A binder for this site on a bacterial RNA-binding protein had to reconcile two kinds of chemistry. Lysines, an arginine and aspartates lay close to isoleucines and aromatic rings. Nonpolar groups generally benefit from being covered, whereas charged groups are costly to take out of water unless a partner replaces it.

Target sequence: MEIKIKDEYIKLDQLLKFANLVASGGEAKEVIKQGMVLVNGEIETRRGKKIRPSDIVSFADEEIMVK

Starting minibinder, 94 residues: SNIDLRRVVEETVEQMDLTEEVRNEIRSRSMSEVESDIPPNPTLEDIEDAIANFFEDVYIEVSGPESLIDFQPRIHRLERRLRRVLRRILRRLQ

A model of the two together, with the target as the first chain:
């Protein structure tokens, strides 16, 4: 899926919530800390990681392309 | 860490221009939510990040619309002010 952001970045946990891949911010934190989320092919464990246009986020067999 | 998280959070609430609803929600929450984001042997930046993420979580939960994308500019303006306040407080209290 593609997600267009209106600012320089979106934090990783907020992106997962917006994409409806998690039910809550608490769930977002858990899956990120458990190493279940990839940013540009690498495991990211920091929920506040800034995701910028052109980044690709992978979780639960879904890919998010940020524009 | 020798930093009193509840004191930092309370002083931050007092210095931020938050709605009463957001302020009350922050004050009602356990500091364990903040502590869970702090790594072992944290730097001041680690503590700042944990507290900032906590404030943003509450702000979004209380004030956020269904679409976070349109809300991002407001979140980022809040974050910039929040981090300036936090840095000032953390440097004084360390």
């Amino acid at each position: 899926m593609e997600i267009k952001i209106k600012d320089e970045y979106i934090k990783l946990d907020q992106l997962l919530k917006f994409a409806n891949l998690v039910a809550s911010g608490g769930e977002a934190k858990e899956v990120i800390k458990q190493g279940m989320v990839l940013v540009n092919g690498e495991i990211e464990t920091r929920r506040g990681k800034k995701i910028r246009p052109s980044d690709i986020v992978s979780f639960a067999d879904e890919e998010i392309m940020v524009k | 860490s020798n930093i009193d998280l509840r004191r930092v959070v309370e002083e931050t609430v007092e210095q931020m221009d938050l709605t009463e609803e957001v302020r009350n929600e922050i004050r009602s929450r356990s500091m364990s939510e903040v502590e869970s984001d702090i790594p072992p042997n944290p730097t001041l930046e680690d503590i700042e990040d944990a507290i900032a993420n906590f404030f943003e979580d509450v702000y979004i939960e209380v004030s956020g619309p269904e679409s976070l994308i349109d809300f991002q500019p407001r979140i980022h303006r809040l974050e910039r002010r929040l981090r300036r306040v936090l840095r000032r407080i953390l440097r004084r209290l360390q």

All structures, and all verdicts on whether binding rose, fell or held steady, were computed rather than measured. At each step a script made substitutions in the working design, the best binder so far, and the variant was compared with it.

## Step 1: Positions 53 and 73

N53Y+P73R ranked lower than the starting design. Binder N53, in helix 4, had hydrogen-bonded to target K11 and rested against R47, while P73, in helix 5, had grazed target D7. Both replacements were bulkier and may have crowded the interface, but the variant could not be placed reliably on the target.

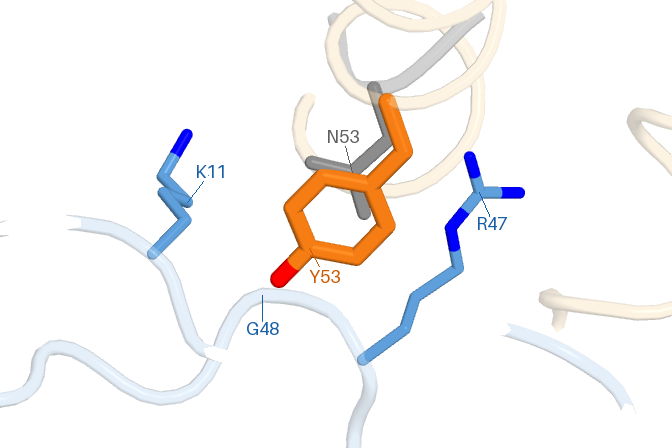
N53Y is shown near target K11, R47 and G48, with the old side chain gray, the new one orange and target residues blue. Dashes in these pictures mark polar contacts in a single prediction; the text goes by what most predictions agree on, which may be fewer bonds.

## Step 2: Positions 72 and 75

Q72R+I75V was predicted to be harmful. In helix 5, Q72 had lain against target I10 and hydrogen-bonded to Q14, which binder I75 only brushed. No dependable complex emerged, though a charged arginine was plausibly a poor neighbor for the target's isoleucine.

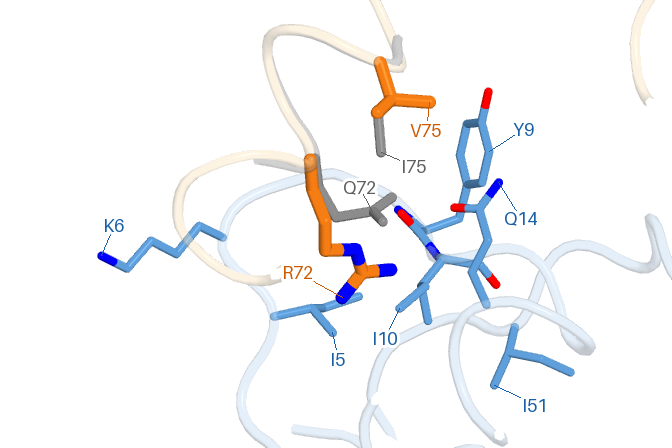
Q72R+I75V is overlaid on the earlier pose, with target I5, K6, Y9, I10, Q14 and I51.

## Step 3: Positions 57, 60 and 76

D57N+I60K+H76R ranked worse. D57 had formed salt bridges with target K29 and R47, I60 had touched target Q14, and H76 had hydrogen-bonded to target D7 and the backbone of Y9. The new contacts were uncertain, but each substitution made the binder more positive, probably a disadvantage at a lysine-rich site.

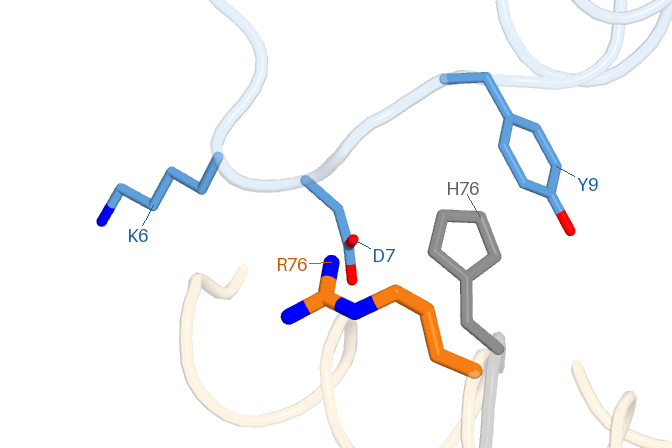
H76R is overlaid on the earlier pose, with target K6, D7 and Y9.

## Step 4: Positions 68 and 75

L68M+I75Q lowered the ranking. Loop residue L68 had leaned on target F18, and I75 had lain at the edge of target Q14. Methionine kept the loop position nonpolar while glutamine made the helix position polar. Without a trustworthy model of the complex, the loss went unexplained.

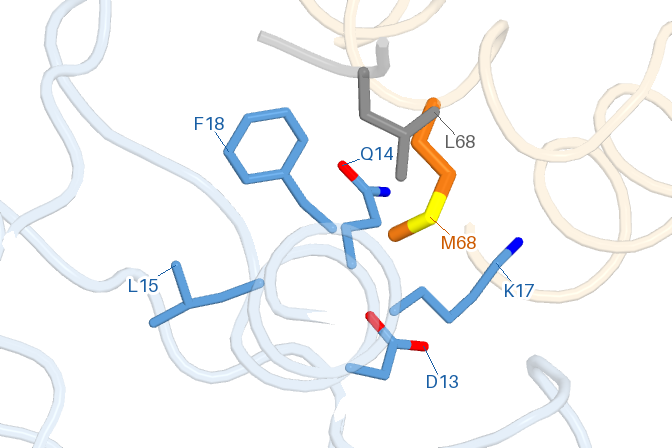
L68M is overlaid on the earlier pose, near target Q14, K17 and F18.

## Step 5: Positions 57 and 70

The prediction for D57P+D70T was unfavorable. It removed the charges that had paired D57 with target K29 and R47, and D70 with target K6. Proline, which lacks a backbone amide hydrogen, may also have disturbed helix 4. How the variant would sit remained unclear.

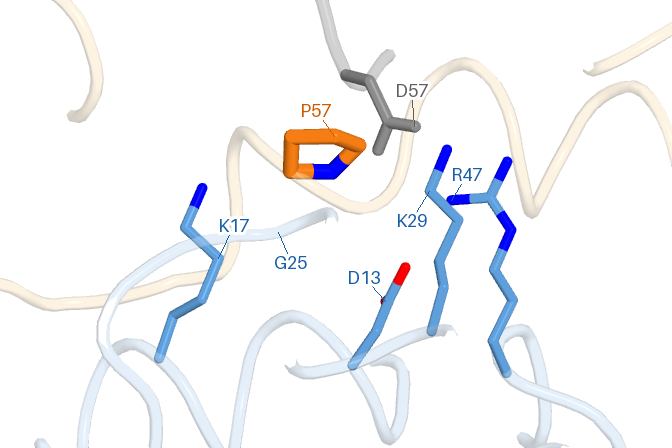
D57P is overlaid on the earlier pose, near target D13, K29 and R47.

## Step 6: Positions 36 and 69

S36K+I69D ranked lower. The backbone of S36, in helix 3, had hydrogen-bonded to target K33, and I69, in helix 5, had nestled among target I5, K6 and F18. No reliable arrangement was found. Lysine may have repelled K33, and aspartate would probably have been costly to bury among nonpolar groups.

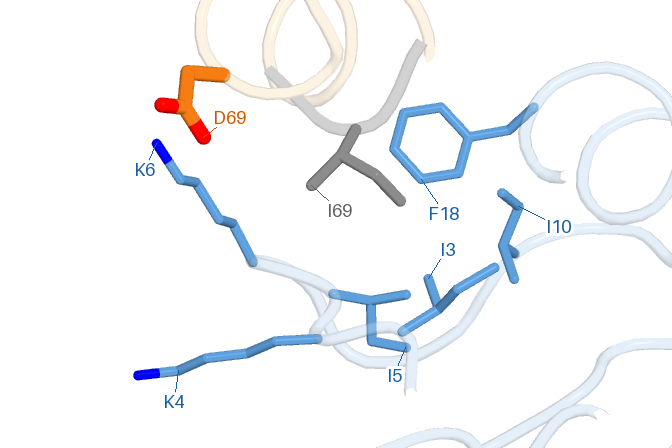
I69D is overlaid on the earlier pose, near target I5, K6, I10 and F18.

## Step 7: Positions 37 and 53

D37A+N53L was predicted to be harmful. Alanine could not keep the salt bridges from helix 3 to target K33 and R47, nor leucine the hydrogen bond to target K11. With the variant's placement uncertain, the effects could not be separated.

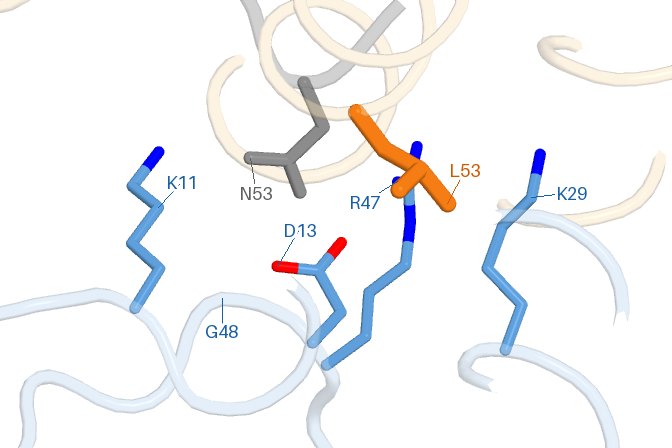
N53L is overlaid on the earlier pose, near target K11, R47 and G48.

## Step 8: Positions 56 and 57

E56Y+D57K ranked worse, so the starting sequence remained the working design. In helix 4, E56 had paired with target K11, and D57 with target K29 and R47. The new geometry was unresolved, but removing one charge and reversing the other probably outweighed any relief of the repulsion between binder D57 and target D13.

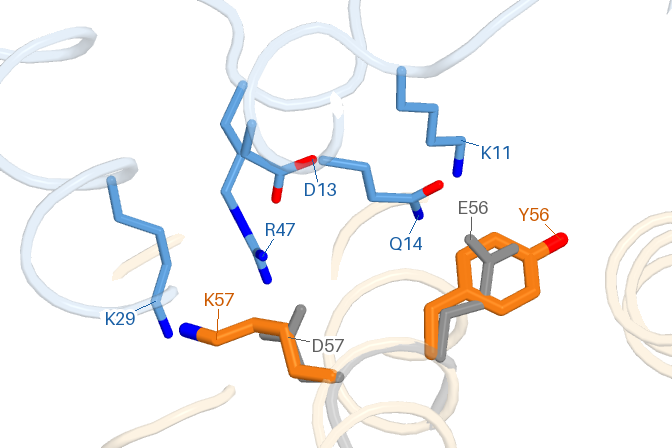
E56Y+D57K is overlaid on the earlier pose, with target K11, D13, Q14, K29 and R47.

## Step 9: Positions 53, 68 and 69

N53L+L68N+I69M ranked far higher and became the working design. L53 traded a hydrogen bond for packing against target K11, R47 and G48; lysine and arginine have hydrocarbon stems that a leucine can cover. The longer, flexible M69 kept target I5 and F18 and reached I10 instead of K6.

N68 only skimmed target F18, but its loop neighbor S67 settled against that ring, and E66 gained a salt bridge to target K17. Binder I60 lost its contact with target Q14. No substitution could be credited alone. Still, N53L had also appeared in step 7, which suggested that the earlier loss came from D37A or that the leucine's value depended on its context.

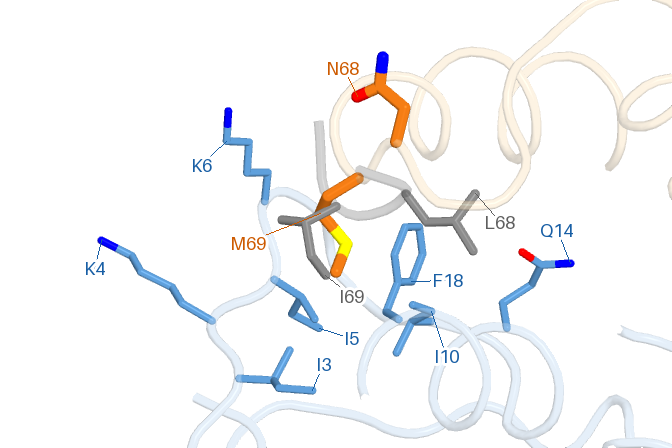
L68N+I69M is shown near target I5, K6, I10, Q14 and F18.

## Step 10: Positions 37, 66 and 76

D37T+E66L+H76Y ranked far below the new working design. It removed the acids that had paired with target R47 and K17, and put a larger ring where H76 had fitted against target D7 and Y9. Any of these changes could have contributed, and no convincing complex was obtained.

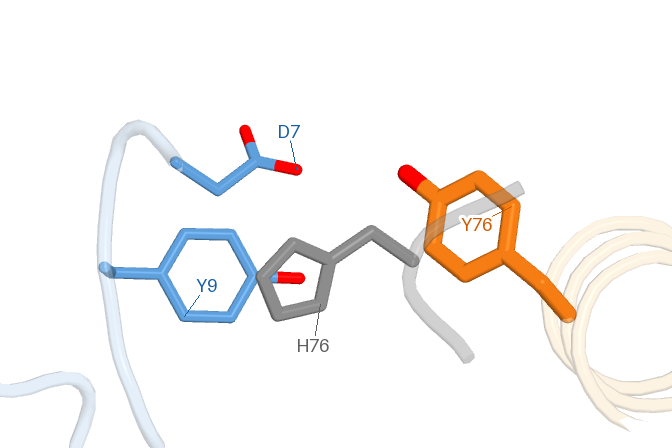
H76Y is overlaid on the earlier pose, with target D7 and Y9.

## Step 11: Positions 67 and 83

S67Y+R83D was predicted to be harmful. Y67 lay on target F18 as serine had, but the salt bridge from binder E66 to target K17 disappeared. D83, in helix 5, removed a positive charge near target K11 without finding a lasting partner. The larger loop residue may have displaced its neighbor for little return.

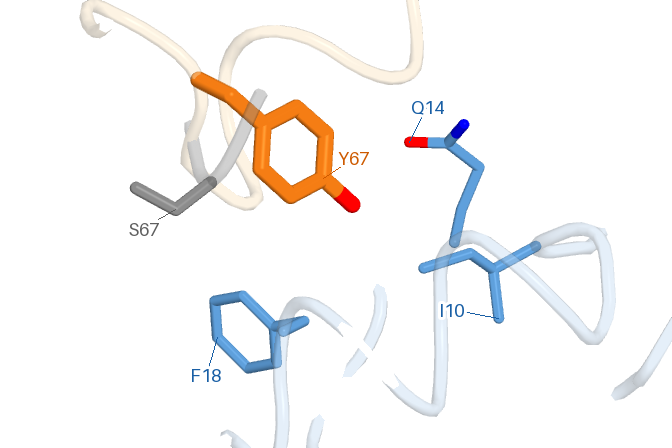
S67Y is shown with target I10, Q14 and F18.

## Step 12: Positions 53 and 76

With L53D+H76Q, the design ranked far worse. Aspartate might have seemed a natural partner for target K11 and R47, but it lacked the nonpolar surface that leucine had laid against them. Glutamine could still form hydrogen bonds, yet had no ring to set against target D7 and Y9. Lost packing was a plausible cause, although the binding geometry was uncertain.

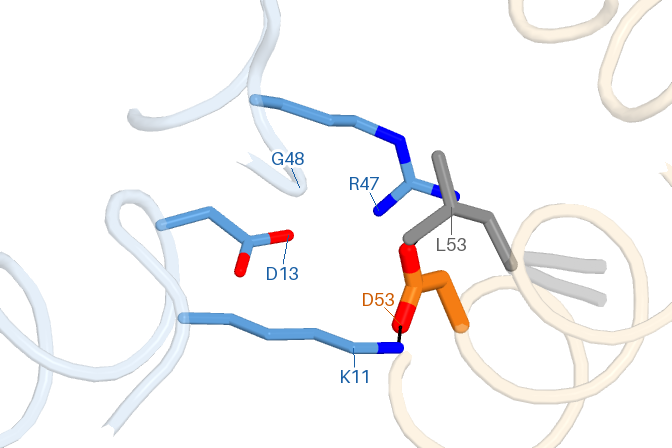
L53D is shown with target K11, D13, R47 and G48.

## Step 13: Positions 56 and 68

E56D+N68Y ranked far lower. The shorter D56 kept the salt bridge to target K11, Y68 met target I10 and Q14, and binder Q72 gained a hydrogen bond to the backbone of target Y9. However, binder L53, E66 and S67 parted from target K11, K17 and F18, respectively. The new contacts apparently did not repay the rearrangement around them.

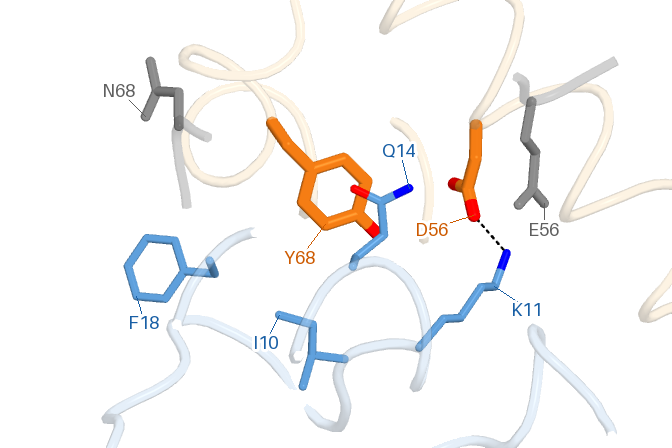
E56D+N68Y is shown with target I10, K11, Q14 and F18.

## Step 14: Positions 70, 76 and 79

D70A+H76F+E79W was predicted to be very harmful. Along helix 5, D70 had paired with target K6, H76 had hydrogen-bonded to target D7 and Y9, and E79 had linked target Y9 and K11. The variant had no well-defined placement, perhaps because its largely nonpolar replacements could not reproduce this polar network.

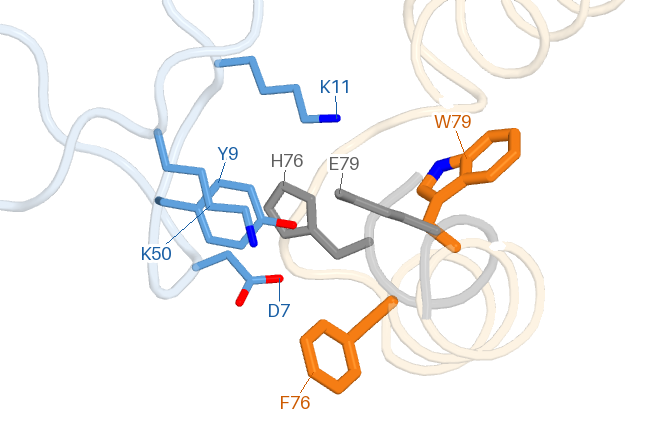
H76F+E79W is overlaid on the earlier pose, with target D7, Y9, K11 and K50.

## Step 15: Positions 62 and 72

V62A+Q72L ranked far better and was carried forward. In the working design, Q72 had rested on target I10 and F18; L72 lay against I10 and D7. Binder E56 gained a hydrogen bond to target Q14, I60 returned to that same residue, and M69 reached target I3. The contacts of binder L53, E66 and S67 with target K11, K17 and F18, respectively, were lost.

Leucine probably suited the target's isoleucine better than a polar amide had. Position 62, in helix 4, had no persistent target contact before or after, but an indirect effect of alanine could not be excluded. The same contacts had been lost in step 13, so their loss alone did not decide the ranking.

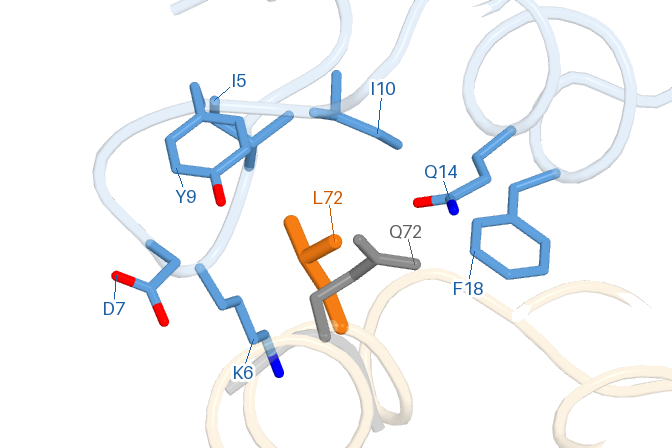
Q72L is shown near target D7, I10, Q14 and F18.

## Step 16: Positions 56, 71 and 76

E56I+F71D+H76R ranked far below the updated working design. I56 lost the salt bridge to target K11 and the hydrogen bond to Q14. R76 still lay against target D7 and Y9 but without histidine's hydrogen bonds, and D71, like F71, had no steady partner. Binder L72, I75 and E79 also lost interactions with target D7, F18 and Y9, respectively. Mere contact seemed a poor replacement for well-aligned polar bonds.

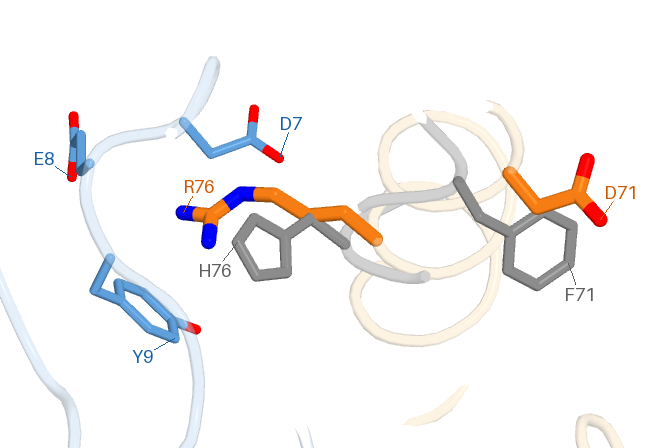
F71D+H76R is shown with target D7, E8 and Y9.

## Step 17: Positions 68, 69 and 72

N68L+M69E+L72M ranked worse. E69 left target I3, I10 and F18 for a salt bridge with K6, while binder D70 lost its own bridge to that lysine. M72 kept target I10, and binder L68 and F71 met target F18, but I75 left that ring and E56 lost its hydrogen bond to target Q14. The glutamate appeared to sacrifice nonpolar packing merely to exchange one salt bridge for another.

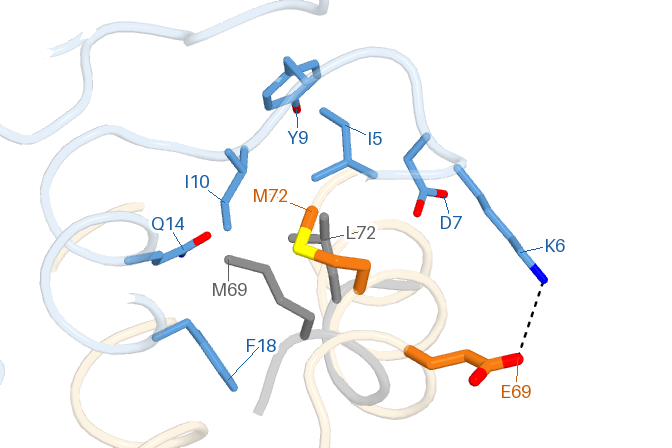
M69E+L72M is shown near target I5, K6, D7, I10 and F18.

## Step 18: Positions 53, 73 and 79

L53D+P73K+E79L was predicted to do considerable harm. L53 had covered target R47 and G48, P73 had rested against target K6, and E79 had bonded to target Y9 and K11. The complex could not be modelled with confidence, but lost packing, a lysine facing a lysine and a missing salt bridge were all possible causes.

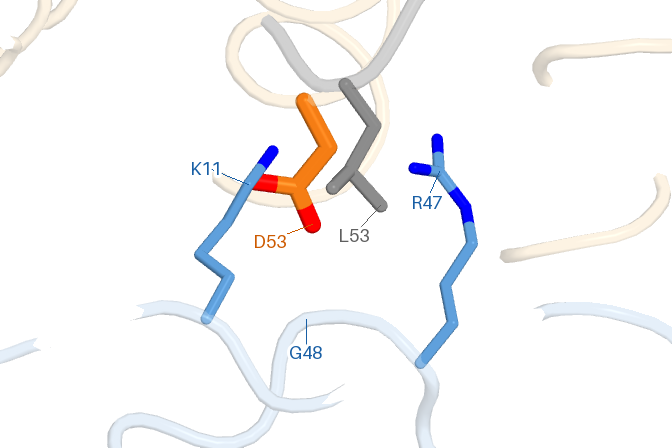
L53D is shown with target K11, R47 and G48.

## Step 19: Positions 53, 60 and 83

L53Y+I60K+R83Y ranked far lower. Tyrosine may have been too bulky beside target R47 and G48, as in step 1, and lysine brought charge where I60 had covered target Q14 and F18. Any benefit from removing binder R83 near target K11 was hidden, and the new contacts remained unknown.

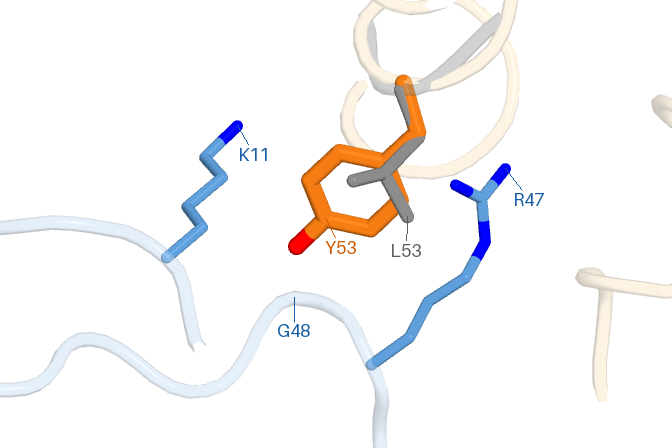
L53Y is overlaid on the earlier pose, with target K11, R47 and G48.

## What the predictions favored

The best design came from step 15. It carried N53L+V62A+L68N+I69M+Q72L, ranked far above the start and had a confidently predicted interface.

Final sequence: SNIDLRRVVEETVEQMDLTEEVRNEIRSRSMSEVESDIPPNPTLEDIEDAIALFFEDVYIEASGPESNMDFLPRIHRLERRLRRVLRRILRRLQ

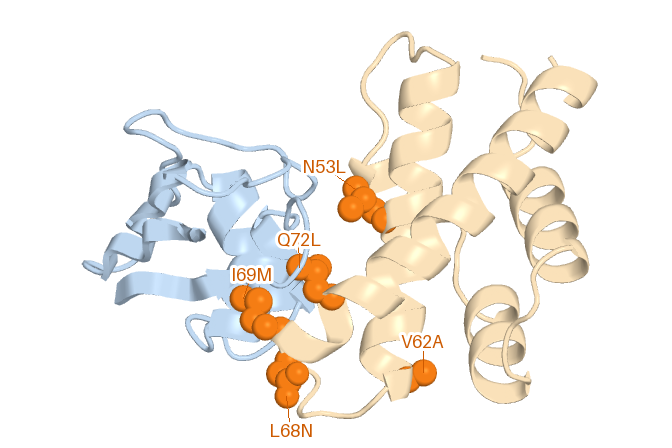
The whole final complex is shown with the target pale blue, the binder pale orange and side chains that differ from the start as orange spheres.

The predictions favored an interface carried mainly by binder helices 4 and 5, although substitutions always came in groups and individual preferences were therefore inferred. Nonpolar, nonaromatic side chains supplied much of the packing: L53 on target R47 and G48, M69 on target I3, I10 and F18, L72 on target D7 and I10, and I60 and I75 on target Q14 and F18.

Around them, the favored design kept acids opposite the target's basic residues: D37 and D57 facing R47, E56 and E79 facing K11, and D70 facing K6. Histidine at binder position 76 offered both packing and hydrogen bonds to target D7 and Y9, and every variant that replaced it ranked lower.

The predictions argued against removing those acids, placing an acid at 53 or 69 or a tyrosine at 53, 67 or 68, and adding positive charge at 57, 60, 72 or 73. They favored leucine or methionine against the target's hydrocarbon surfaces, including the stem of its arginine, with the surrounding acids and histidine preserved.